# Fitting a nanobody to a helix and loop of a winged helix-turn-helix regulator

A phenylalanine sits next to a proline in a loop of the winged helix-turn-helix transcriptional regulator from Neotabrizicola shimadae. That loop and a nearby helix formed the site for the nanobody described here. All structures and binding outcomes that follow were computed, and none was measured.

Target sequence: METCEDPMPLDQIFMALGDPTRLAIVTRLLEGEATVAQLCAPFGLRQPTISRHLRVLEDAGLIVSGREATRRPRRLRPEAIAAISDWVEPFRKTWDGRFDLLEALADTDPESRKAGP

Starting nanobody: DVQLVESGGGLVQPGGSLRLSCAASGDISITLYMGWYRQAPGKQRELVATIVLRSIIFYADSVKGRFTISRDNAKNTVYLQMNSLRPEDTAVYYCNALIRLRSGRFEHYWGQGTLVTVSS

Predicted complex (target, then binder):
């Protein structure tokens, strides 16, 4: 039970995403699943190039392939995306408060930067 | 929903330049990627250039070094600067975008196309 729900290795996910082609592939897969041929078209890349990138994404747990032996469409793993989102969210909340403060200070002179409730 | 409007097509001599624009408007939360495809008479639609996540760029081999795609982040607008144009660049150029709607759905949109003719 808990082995199927083990935490994703976030560092491996970020390493796999540290490539412009793999970021583009993951972005395309937000629309829905795609075969290797379908992933080649929007980027003008050849199938061996796309296949190598797909293997890296799959090994990192970012995508899965279907059981269809011939077409084998790929799709995003929601668990991997959730892991990224969960990691980002505390940073976003922290910076939202700082942006609100900076906006208030920009509307007044610098000595008013301590303005608060 | 979302509307893509191309502009900048026309007639130009070989060796000349054109700049295409495509503006996206409407129910847009995020524009994930935008790009250009072209279709010559009797041929299949082919990729020209795509810009993904504001900075990741792909070009078809046939246009590398001659065409430049760029994006104005504030205006949801993509540009295609086409230099050193050749007769084989003659085609209808279509804007394409993958957009996240405010509802959260992801959808592809296509413009109606703008004709580029390269001939003397």
């Amino acid at each position: 039970m808990e082995t199927c729900e083990d935490p994703m290795p976030l560092d491996q996910i970020f390493m796999a995403l540290g490539d412009p082609t793999r970021l583009a592939i993951v972005t395309r897969l937000l629309e829905g699943e795609a075969t290797v041929a379908q992933l080649c078209a929007p980027f003008g890349l050849r199938q061996p190039t796309i296949s190598r990138h797909l293997r890296v994404l799959e090994d990192a747990g970012l995508i899965v392939s279907g059981r269809e032996a011939t077409r084998r469409p790929r799709r995003l793993r929601p668990e991997a995306i959730a892991a990224i989102s969960d990691w980002v969210e505390p940073f976003r909340k922290t910076w939202d408060g700082r942006f609100d403060l900076l906006e208030a200070l920009a509307d007044t002179d610098p000595e008013s930067r301590k303005a608060g409730p | 929903d979302v509307q893509l409007v191309e502009s900048g097509g026309g007639l130009v001599q070989p060796g000349g330049s054109l700049r295409l624009s495509c503006a996206a408007s409407g129910d847009i939360s995020i524009t994930l990627y935008m790009g250009w495809y072209r279709q010559a008479p009797g041929k299949q639609r082919e990729l020209v250039a795509t810009i993904v996540l504001r900075s990741i760029i792909f070009y078809a081999d046939s246009v590398k070094g001659r065409f430049t795609i760029s994006r104005d982040n504030a205006k949801n607008t993509v540009y295609l600067q086409m230099n050193s144009l050749r007769p084989e660049d003659t085609a209808v150029y279509y804007c394409n975008a993958l957009i996240r709607l405010r509802s959260g759905r992801f959808e592809h949109y296509w413009g109606q196309g703008t004709l580029v003719t390269v001939s003397s």

Numbering runs sequentially along each chain and follows no antibody scheme. In the starting model, the binder's CDR2 bridged the target's helix at Pro20 to Thr27 and the loop carrying Pro42, Phe43 and Leu45. The binder's framework residue Leu47 also leaned on that loop, while CDR1 and CDR3 met the target's helix farther along, between Thr27 and Glu31. Each round applied its edits to the best design so far.

## Round 1: F58Y

Binder Phe58, in CDR2, lay against target Ala24, Phe43 and Leu45. Changing it to tyrosine was predicted to weaken binding greatly. No reliable pose emerged, but the only addition was a hydroxyl, which may have been costly to bury among these nonpolar side chains.

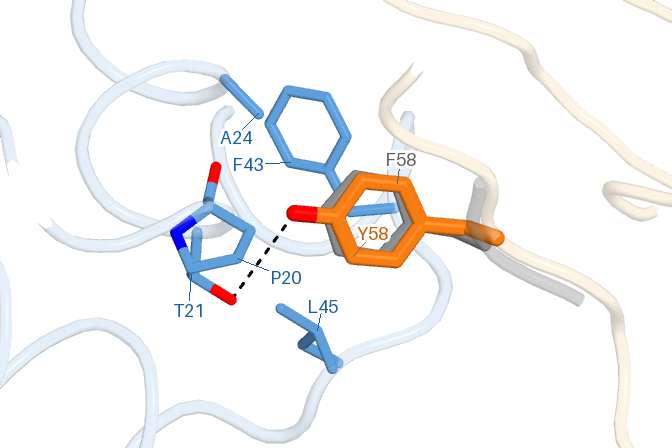
F58Y near target Ala24, Phe43 and Leu45, with the old side chain gray, the new one orange and the target's residues blue. In every panel, a dashed line is a polar contact in that particular model; the text follows the consensus of the predictions, so the two can differ.

## Round 2: Y33F and I56P

In the binder, Tyr33 of CDR1 rested on target Thr27 and Arg28, and Ile56 of CDR2 on target Pro20 and Leu23. The calculation strongly disfavored the paired edits and could not place the nanobody with confidence. The missing hydroxyl might have mattered, or proline might have distorted CDR2, but the effects could not be separated.

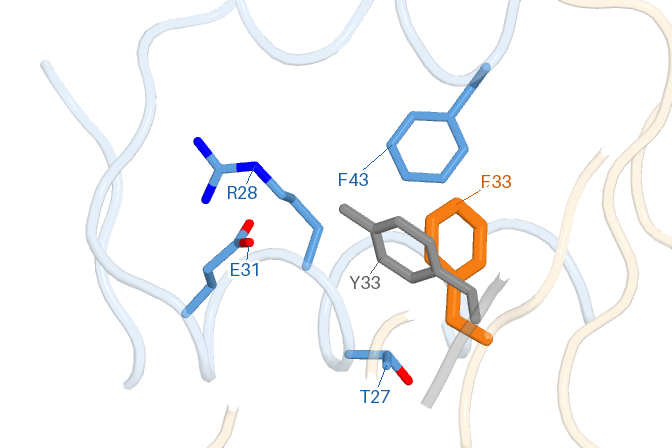
Y33F beside target Thr27, Arg28, Glu31 and Phe43.

## Round 3: V52Y and L53D

Binder Val52 sat among target Ala24, Thr27 and Phe43, while its CDR2 neighbor Leu53 only grazed Thr27. With both replaced, the nanobody was predicted to bind far more weakly. Its position was uncertain. Tyrosine could have crowded the space that valine filled, and aspartate brought a charge to the interface, so neither could be blamed alone.

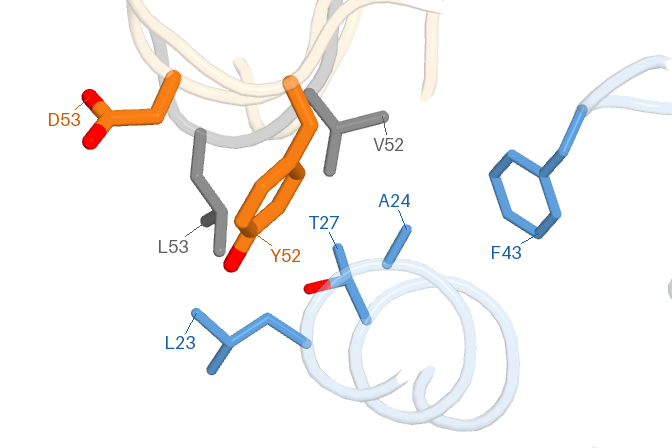
V52Y and L53D laid onto the earlier pose, with target Ala24, Thr27 and Phe43.

## Round 4: F106W

In CDR3, binder Phe106 packed against target Leu30. Tryptophan here was heavily disfavored by the calculation. There was no dependable pose to inspect, though the larger double ring plausibly did not fit where the phenyl ring had.

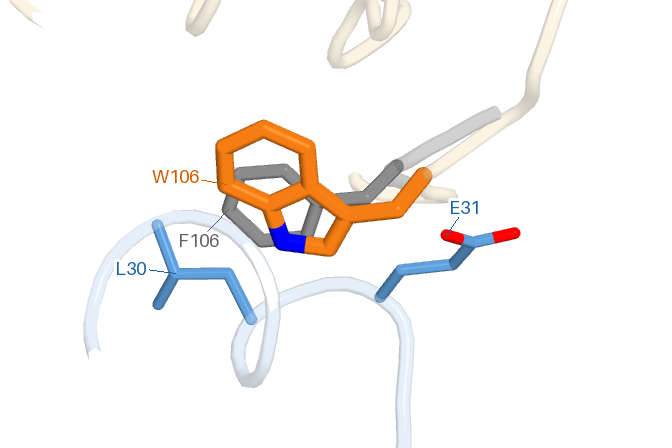
F106W superposed on the earlier pose, next to target Leu30 and Glu31.

## Round 5: Y33T

This edit put threonine in place of binder Tyr33, which lay on target Thr27 and Arg28. Predicted binding weakened sharply, and the complex lost its well-defined arrangement. A short, branched side chain probably could not cover the stretch of helix that the ring had reached.

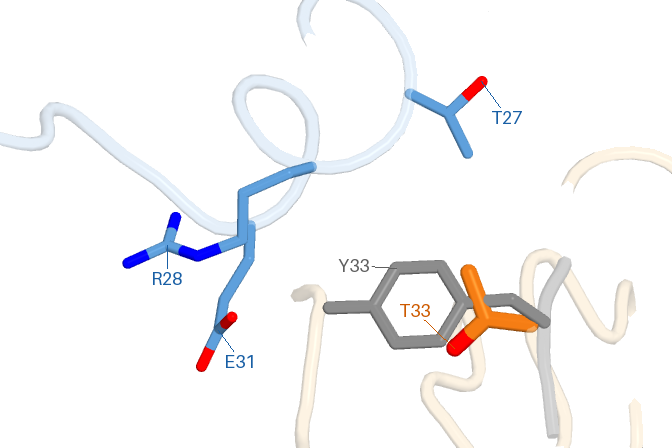
Y33T laid onto the earlier pose, with target Thr27, Arg28 and Glu31.

## Round 6: F106D

Binder Phe106, the ring on target Leu30, became aspartate. The variant was predicted to bind more weakly. Asp106 hardly reached Leu30, and binder Thr50 lost its hydrogen bond to the backbone of target Pro42. A small carboxylate is a poor partner for leucine, which likely contributed, although the more distant loss had no obvious cause.

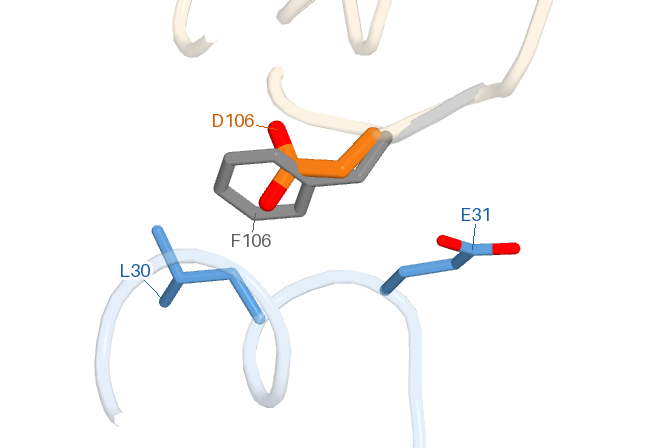
F106D alongside target Leu30 and Glu31.

## Round 7: L53H

Histidine replaced binder Leu53, which had only a glancing contact with target Thr27. The edit was predicted to strengthen binding and was carried forward in the best design so far. His53 packed against Thr27 and hydrogen-bonded to it, while binder Tyr33 picked up contacts with target Pro42 and Phe43. Threonine offers both a hydroxyl and a methyl group, and the polar ring apparently suited that mixed surface better than leucine did.

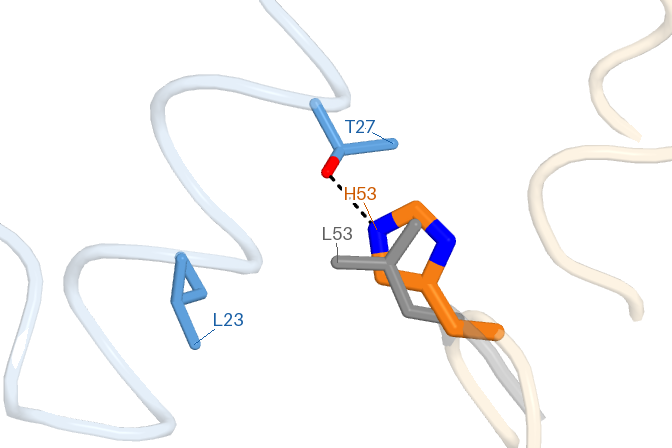
L53H beside target Leu23 and Thr27.

## Round 8: I56K

Binder Ile56, which covered target Pro20 and Leu23, was changed to lysine. The calculation disfavored this by a wide margin and gave no trustworthy pose. A long, flexible, charged side chain was presumably a poor substitute for compact hydrocarbon on this nonpolar patch.

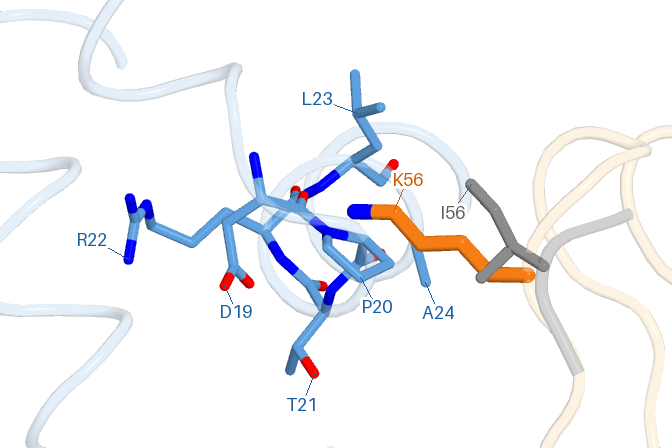
I56K overlaid on the earlier pose, with target residues Asp19 through Ala24.

## Round 9: F58I

In the best design so far, binder Phe58 touched target Thr21 as well as Ala24, Phe43 and Leu45. An isoleucine there was predicted to weaken binding severely. The nanobody could not be confidently placed. Hydrophobicity alone seemed insufficient, perhaps because a branched chain cannot present a flat face to target Phe43.

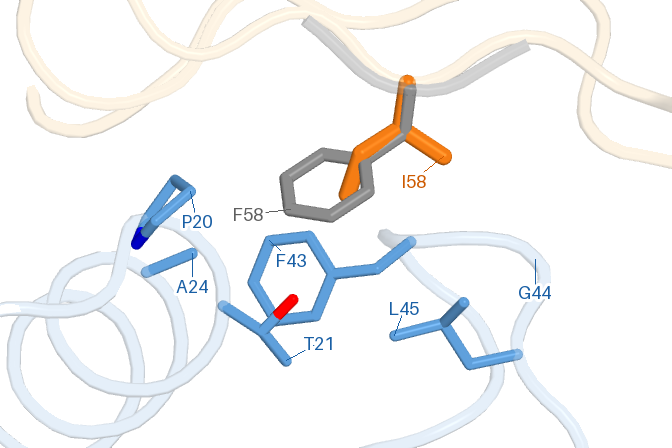
F58I laid onto the earlier pose, among target Thr21, Ala24, Phe43 and Leu45.

## Round 10: L32I and T50L

Binder Leu32 in CDR1 touched target Leu30, and binder Thr50 in CDR2 hydrogen-bonded to the backbone of target Pro42. Editing both gave a variant predicted to bind much more weakly, with no settled pose. Leucine's side chain cannot make that hydrogen bond, but the altered branching at position 32 could also have contributed.

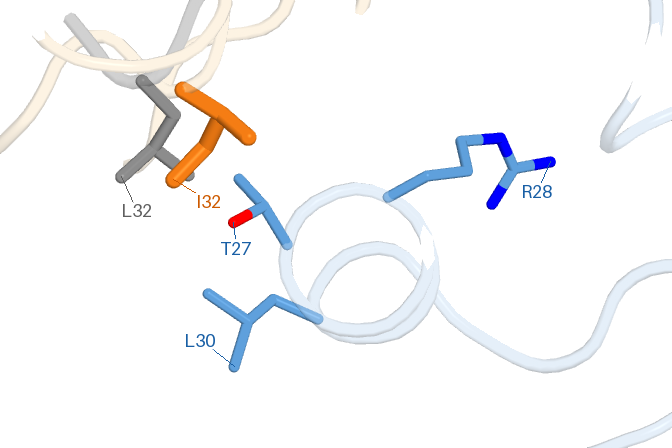
L32I superposed on the earlier pose, near target Thr27, Arg28 and Leu30.

## Round 11: F58K

Lysine took the place of binder Phe58 amid target Thr21, Ala24, Phe43 and Leu45. This was strongly disfavored by the calculation, which left the binding geometry unresolved. The likely cost was losing the ring while putting a charge into largely nonpolar surroundings.

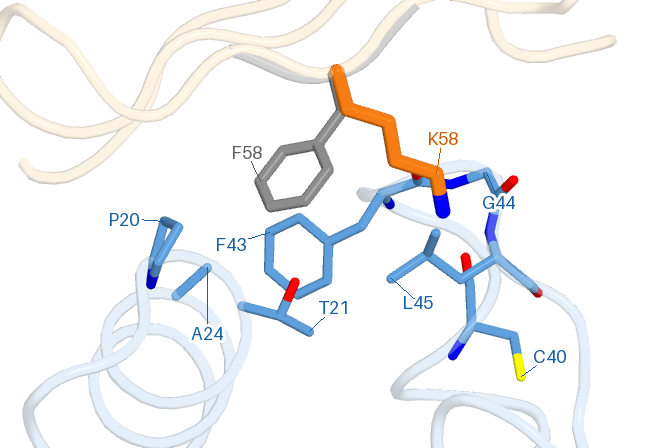
F58K overlaid on the earlier pose, with target Thr21, Ala24, Phe43 and Leu45.

## Round 12: Y33T and L98Q

Binder Tyr33 by now touched target Thr27, Arg28, Pro42 and Phe43, and binder Leu98 in CDR3 lay against target Glu31. Together the edits were predicted to weaken binding greatly. No convincing pose was found. Y33T had been strongly disfavored on its own in round 5 and may have been enough here, leaving the effect of glutamine unknown.

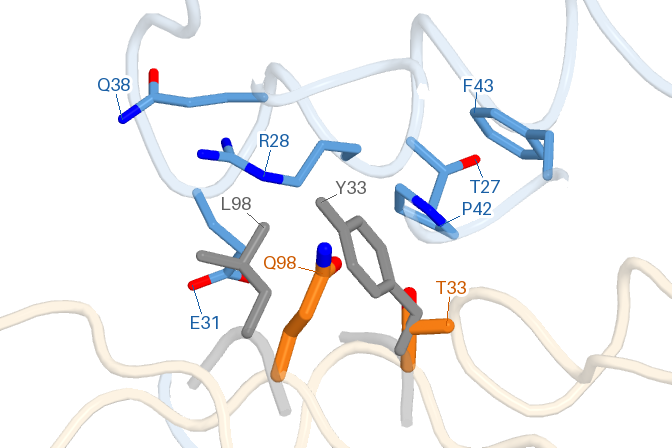
Y33T and L98Q with target Thr27, Arg28, Glu31, Pro42 and Phe43.

## Round 13: I56T

Threonine was substituted for binder Ile56, over target Pro20 and Leu23. The resulting nanobody was predicted to bind far more weakly. Thr56 kept Pro20 but lost Leu23. Binder Leu32 also left target Leu30, and binder Tyr33 left target Phe43. Since threonine preserves the branching, isoleucine's extra nonpolar bulk appeared to be what this patch needed.

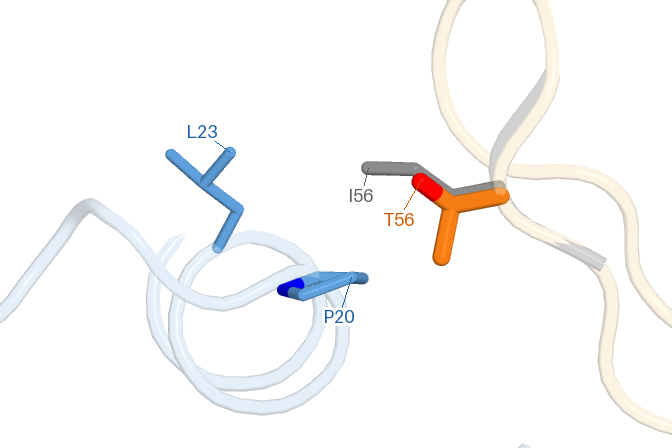
I56T next to target Pro20 and Leu23.

## Round 14: L98F

Binder Leu98, resting on target Glu31, became phenylalanine. The calculation favored the edit, and it joined L53H in the best design so far. Phe98 reached target Leu30 as well as Glu31, and binder Leu32 gained a contact with target Thr27. Binder His108 stopped packing against Glu31 but kept its hydrogen bond to it. A flat ring may have fitted this part of the helix better than leucine did.

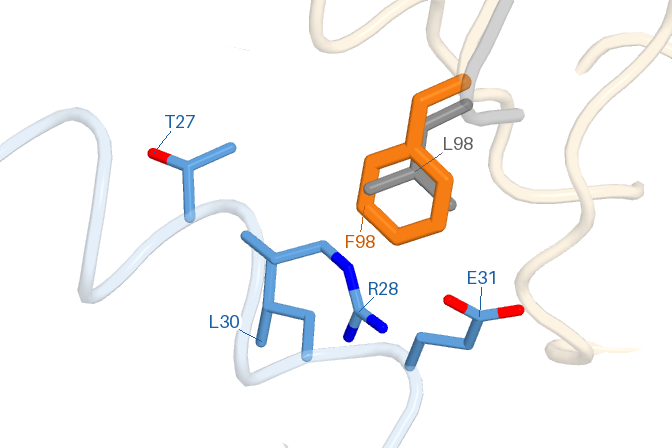
L98F beside target Thr27, Arg28, Leu30 and Glu31.

## Round 15: F106L

Leucine replaced binder Phe106 at its contact with target Leu30. Binding was predicted to weaken. Leu106 still touched Leu30, but binder Leu32 lost target Thr27 and Leu30, and binder Tyr33 lost target Pro42. The phenyl ring may therefore have helped seat CDR1, beyond making its own contact.

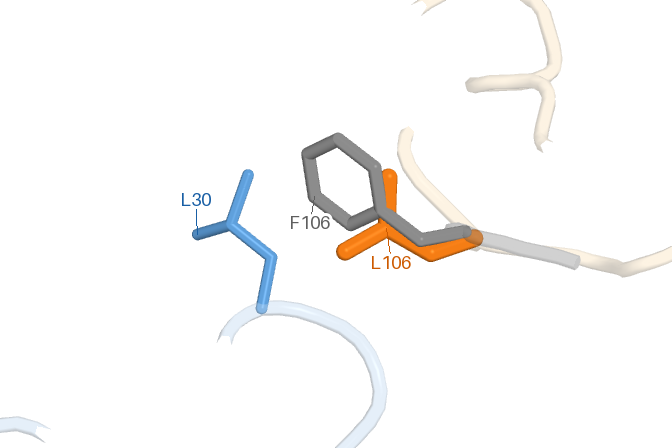
F106L at target Leu30, with the old binder laid onto the new pose.

## Round 16: F58G

This edit removed the side chain of binder Phe58 from among target Thr21, Ala24, Phe43 and Leu45. Much weaker binding was predicted, without a clear pose. Glycine probably left a hollow between the target's helix and loop, and it may also have made CDR2 more flexible.

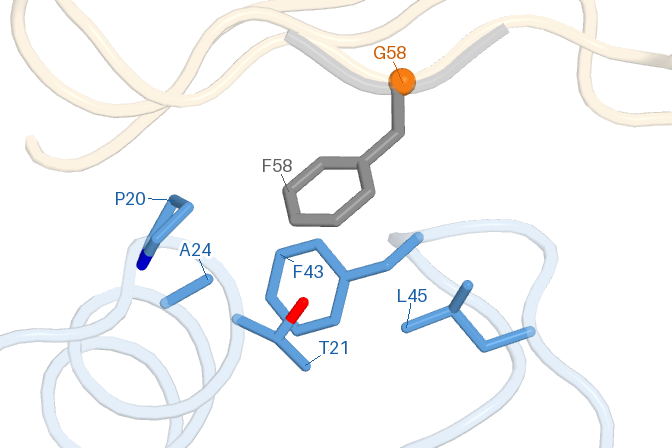
F58G superposed on the earlier pose, with target Thr21, Ala24, Phe43 and Leu45.

## Round 17: F106Y

Binder Phe106, still against target Leu30, was changed to tyrosine. The calculation strongly disfavored it. Tyr106 kept the Leu30 contact, but the nanobody shifted on the target, possibly to accommodate the hydroxyl. Both larger residues tried here incurred heavier predicted penalties than the two smaller ones, suggesting limited room.

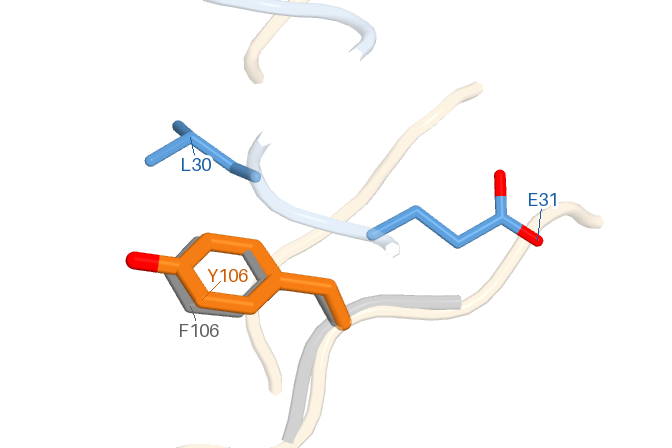
F106Y near target Leu30 and Glu31, with the old binder overlaid on the new pose.

## Round 18: F98H and H108E

Binder Phe98 packed against target Leu30 and Glu31, and binder His108, also in CDR3, hydrogen-bonded to Glu31. With both edited, the nanobody was predicted to bind more tightly, and the pair was kept.

His98 now hydrogen-bonded to target Glu31 and packed against it, whereas Glu108 made no lasting target contact. Binder Leu32 and Tyr33 both gained contact with Glu31, the tyrosine adding a hydrogen bond. In exchange, Leu32 gave up target Leu30, and Tyr33 gave up target Pro42 and Phe43. Gathering hydrogen-bond donors around the carboxylate plausibly outweighed the lost packing, but neither edit was tested alone.

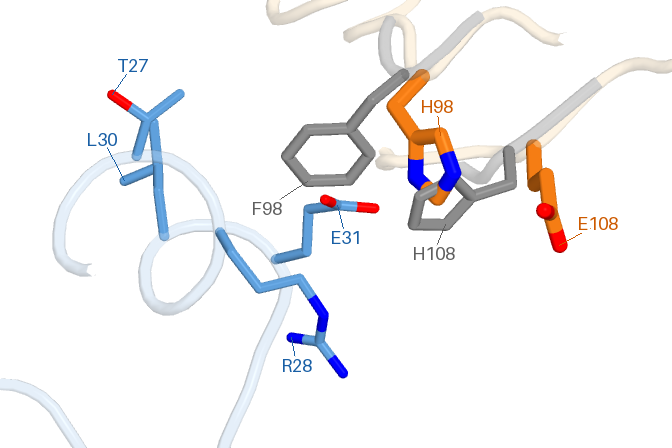
F98H and H108E with target Thr27, Arg28, Leu30 and Glu31.

## What this target wants from a binder

The best design overall came from round 18. It carried L53H, L98H (by way of phenylalanine) and H108E, and was predicted to bind far more tightly than the start, with a confidently modelled interface.

Final nanobody: DVQLVESGGGLVQPGGSLRLSCAASGDISITLYMGWYRQAPGKQRELVATIVHRSIIFYADSVKGRFTISRDNAKNTVYLQMNSLRPEDTAVYYCNAHIRLRSGRFEEYWGQGTLVTVSS

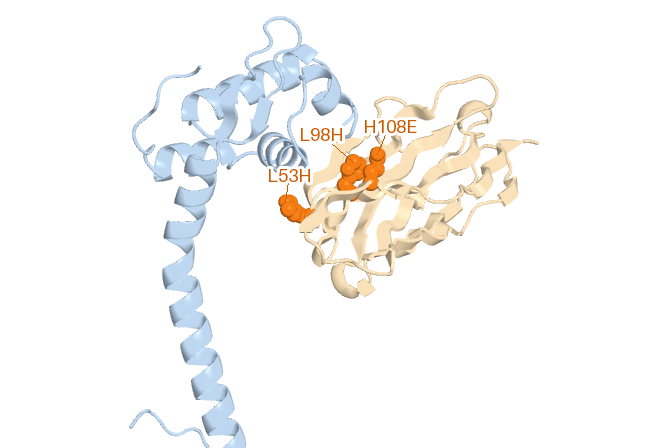
The whole final complex, with the target pale blue, the binder pale orange and the side chains that differ from the start as orange spheres.

The predictions favored closely fitted nonpolar side chains on one side of the site. Binder position 58 called for phenylalanine against target Thr21, Ala24, Phe43 and Leu45, and position 56 for isoleucine over target Pro20 and Leu23. Binder Leu47, Thr50 and Val52 also surrounded target Phe43, with Thr50 hydrogen-bonded to the backbone of target Pro42, although none of those three was edited alone.

Farther along the helix, the predictions favored rings that can make hydrogen bonds: binder His53 for target Thr27, and binder Tyr33 and His98 for target Glu31, with His98 tested only alongside Glu108. Next to them, binder Leu32 packed on target Thr27 and Glu31, and binder position 106 did best as phenylalanine against target Leu30.

The changes to avoid, by these calculations, were adding charge or shrinking the side chain at binder positions 56, 58 and 106, enlarging either phenylalanine even by a hydroxyl, and trading Tyr33 for threonine. The predicted gains came from keeping those residues and giving target Thr27 and Glu31 better partners.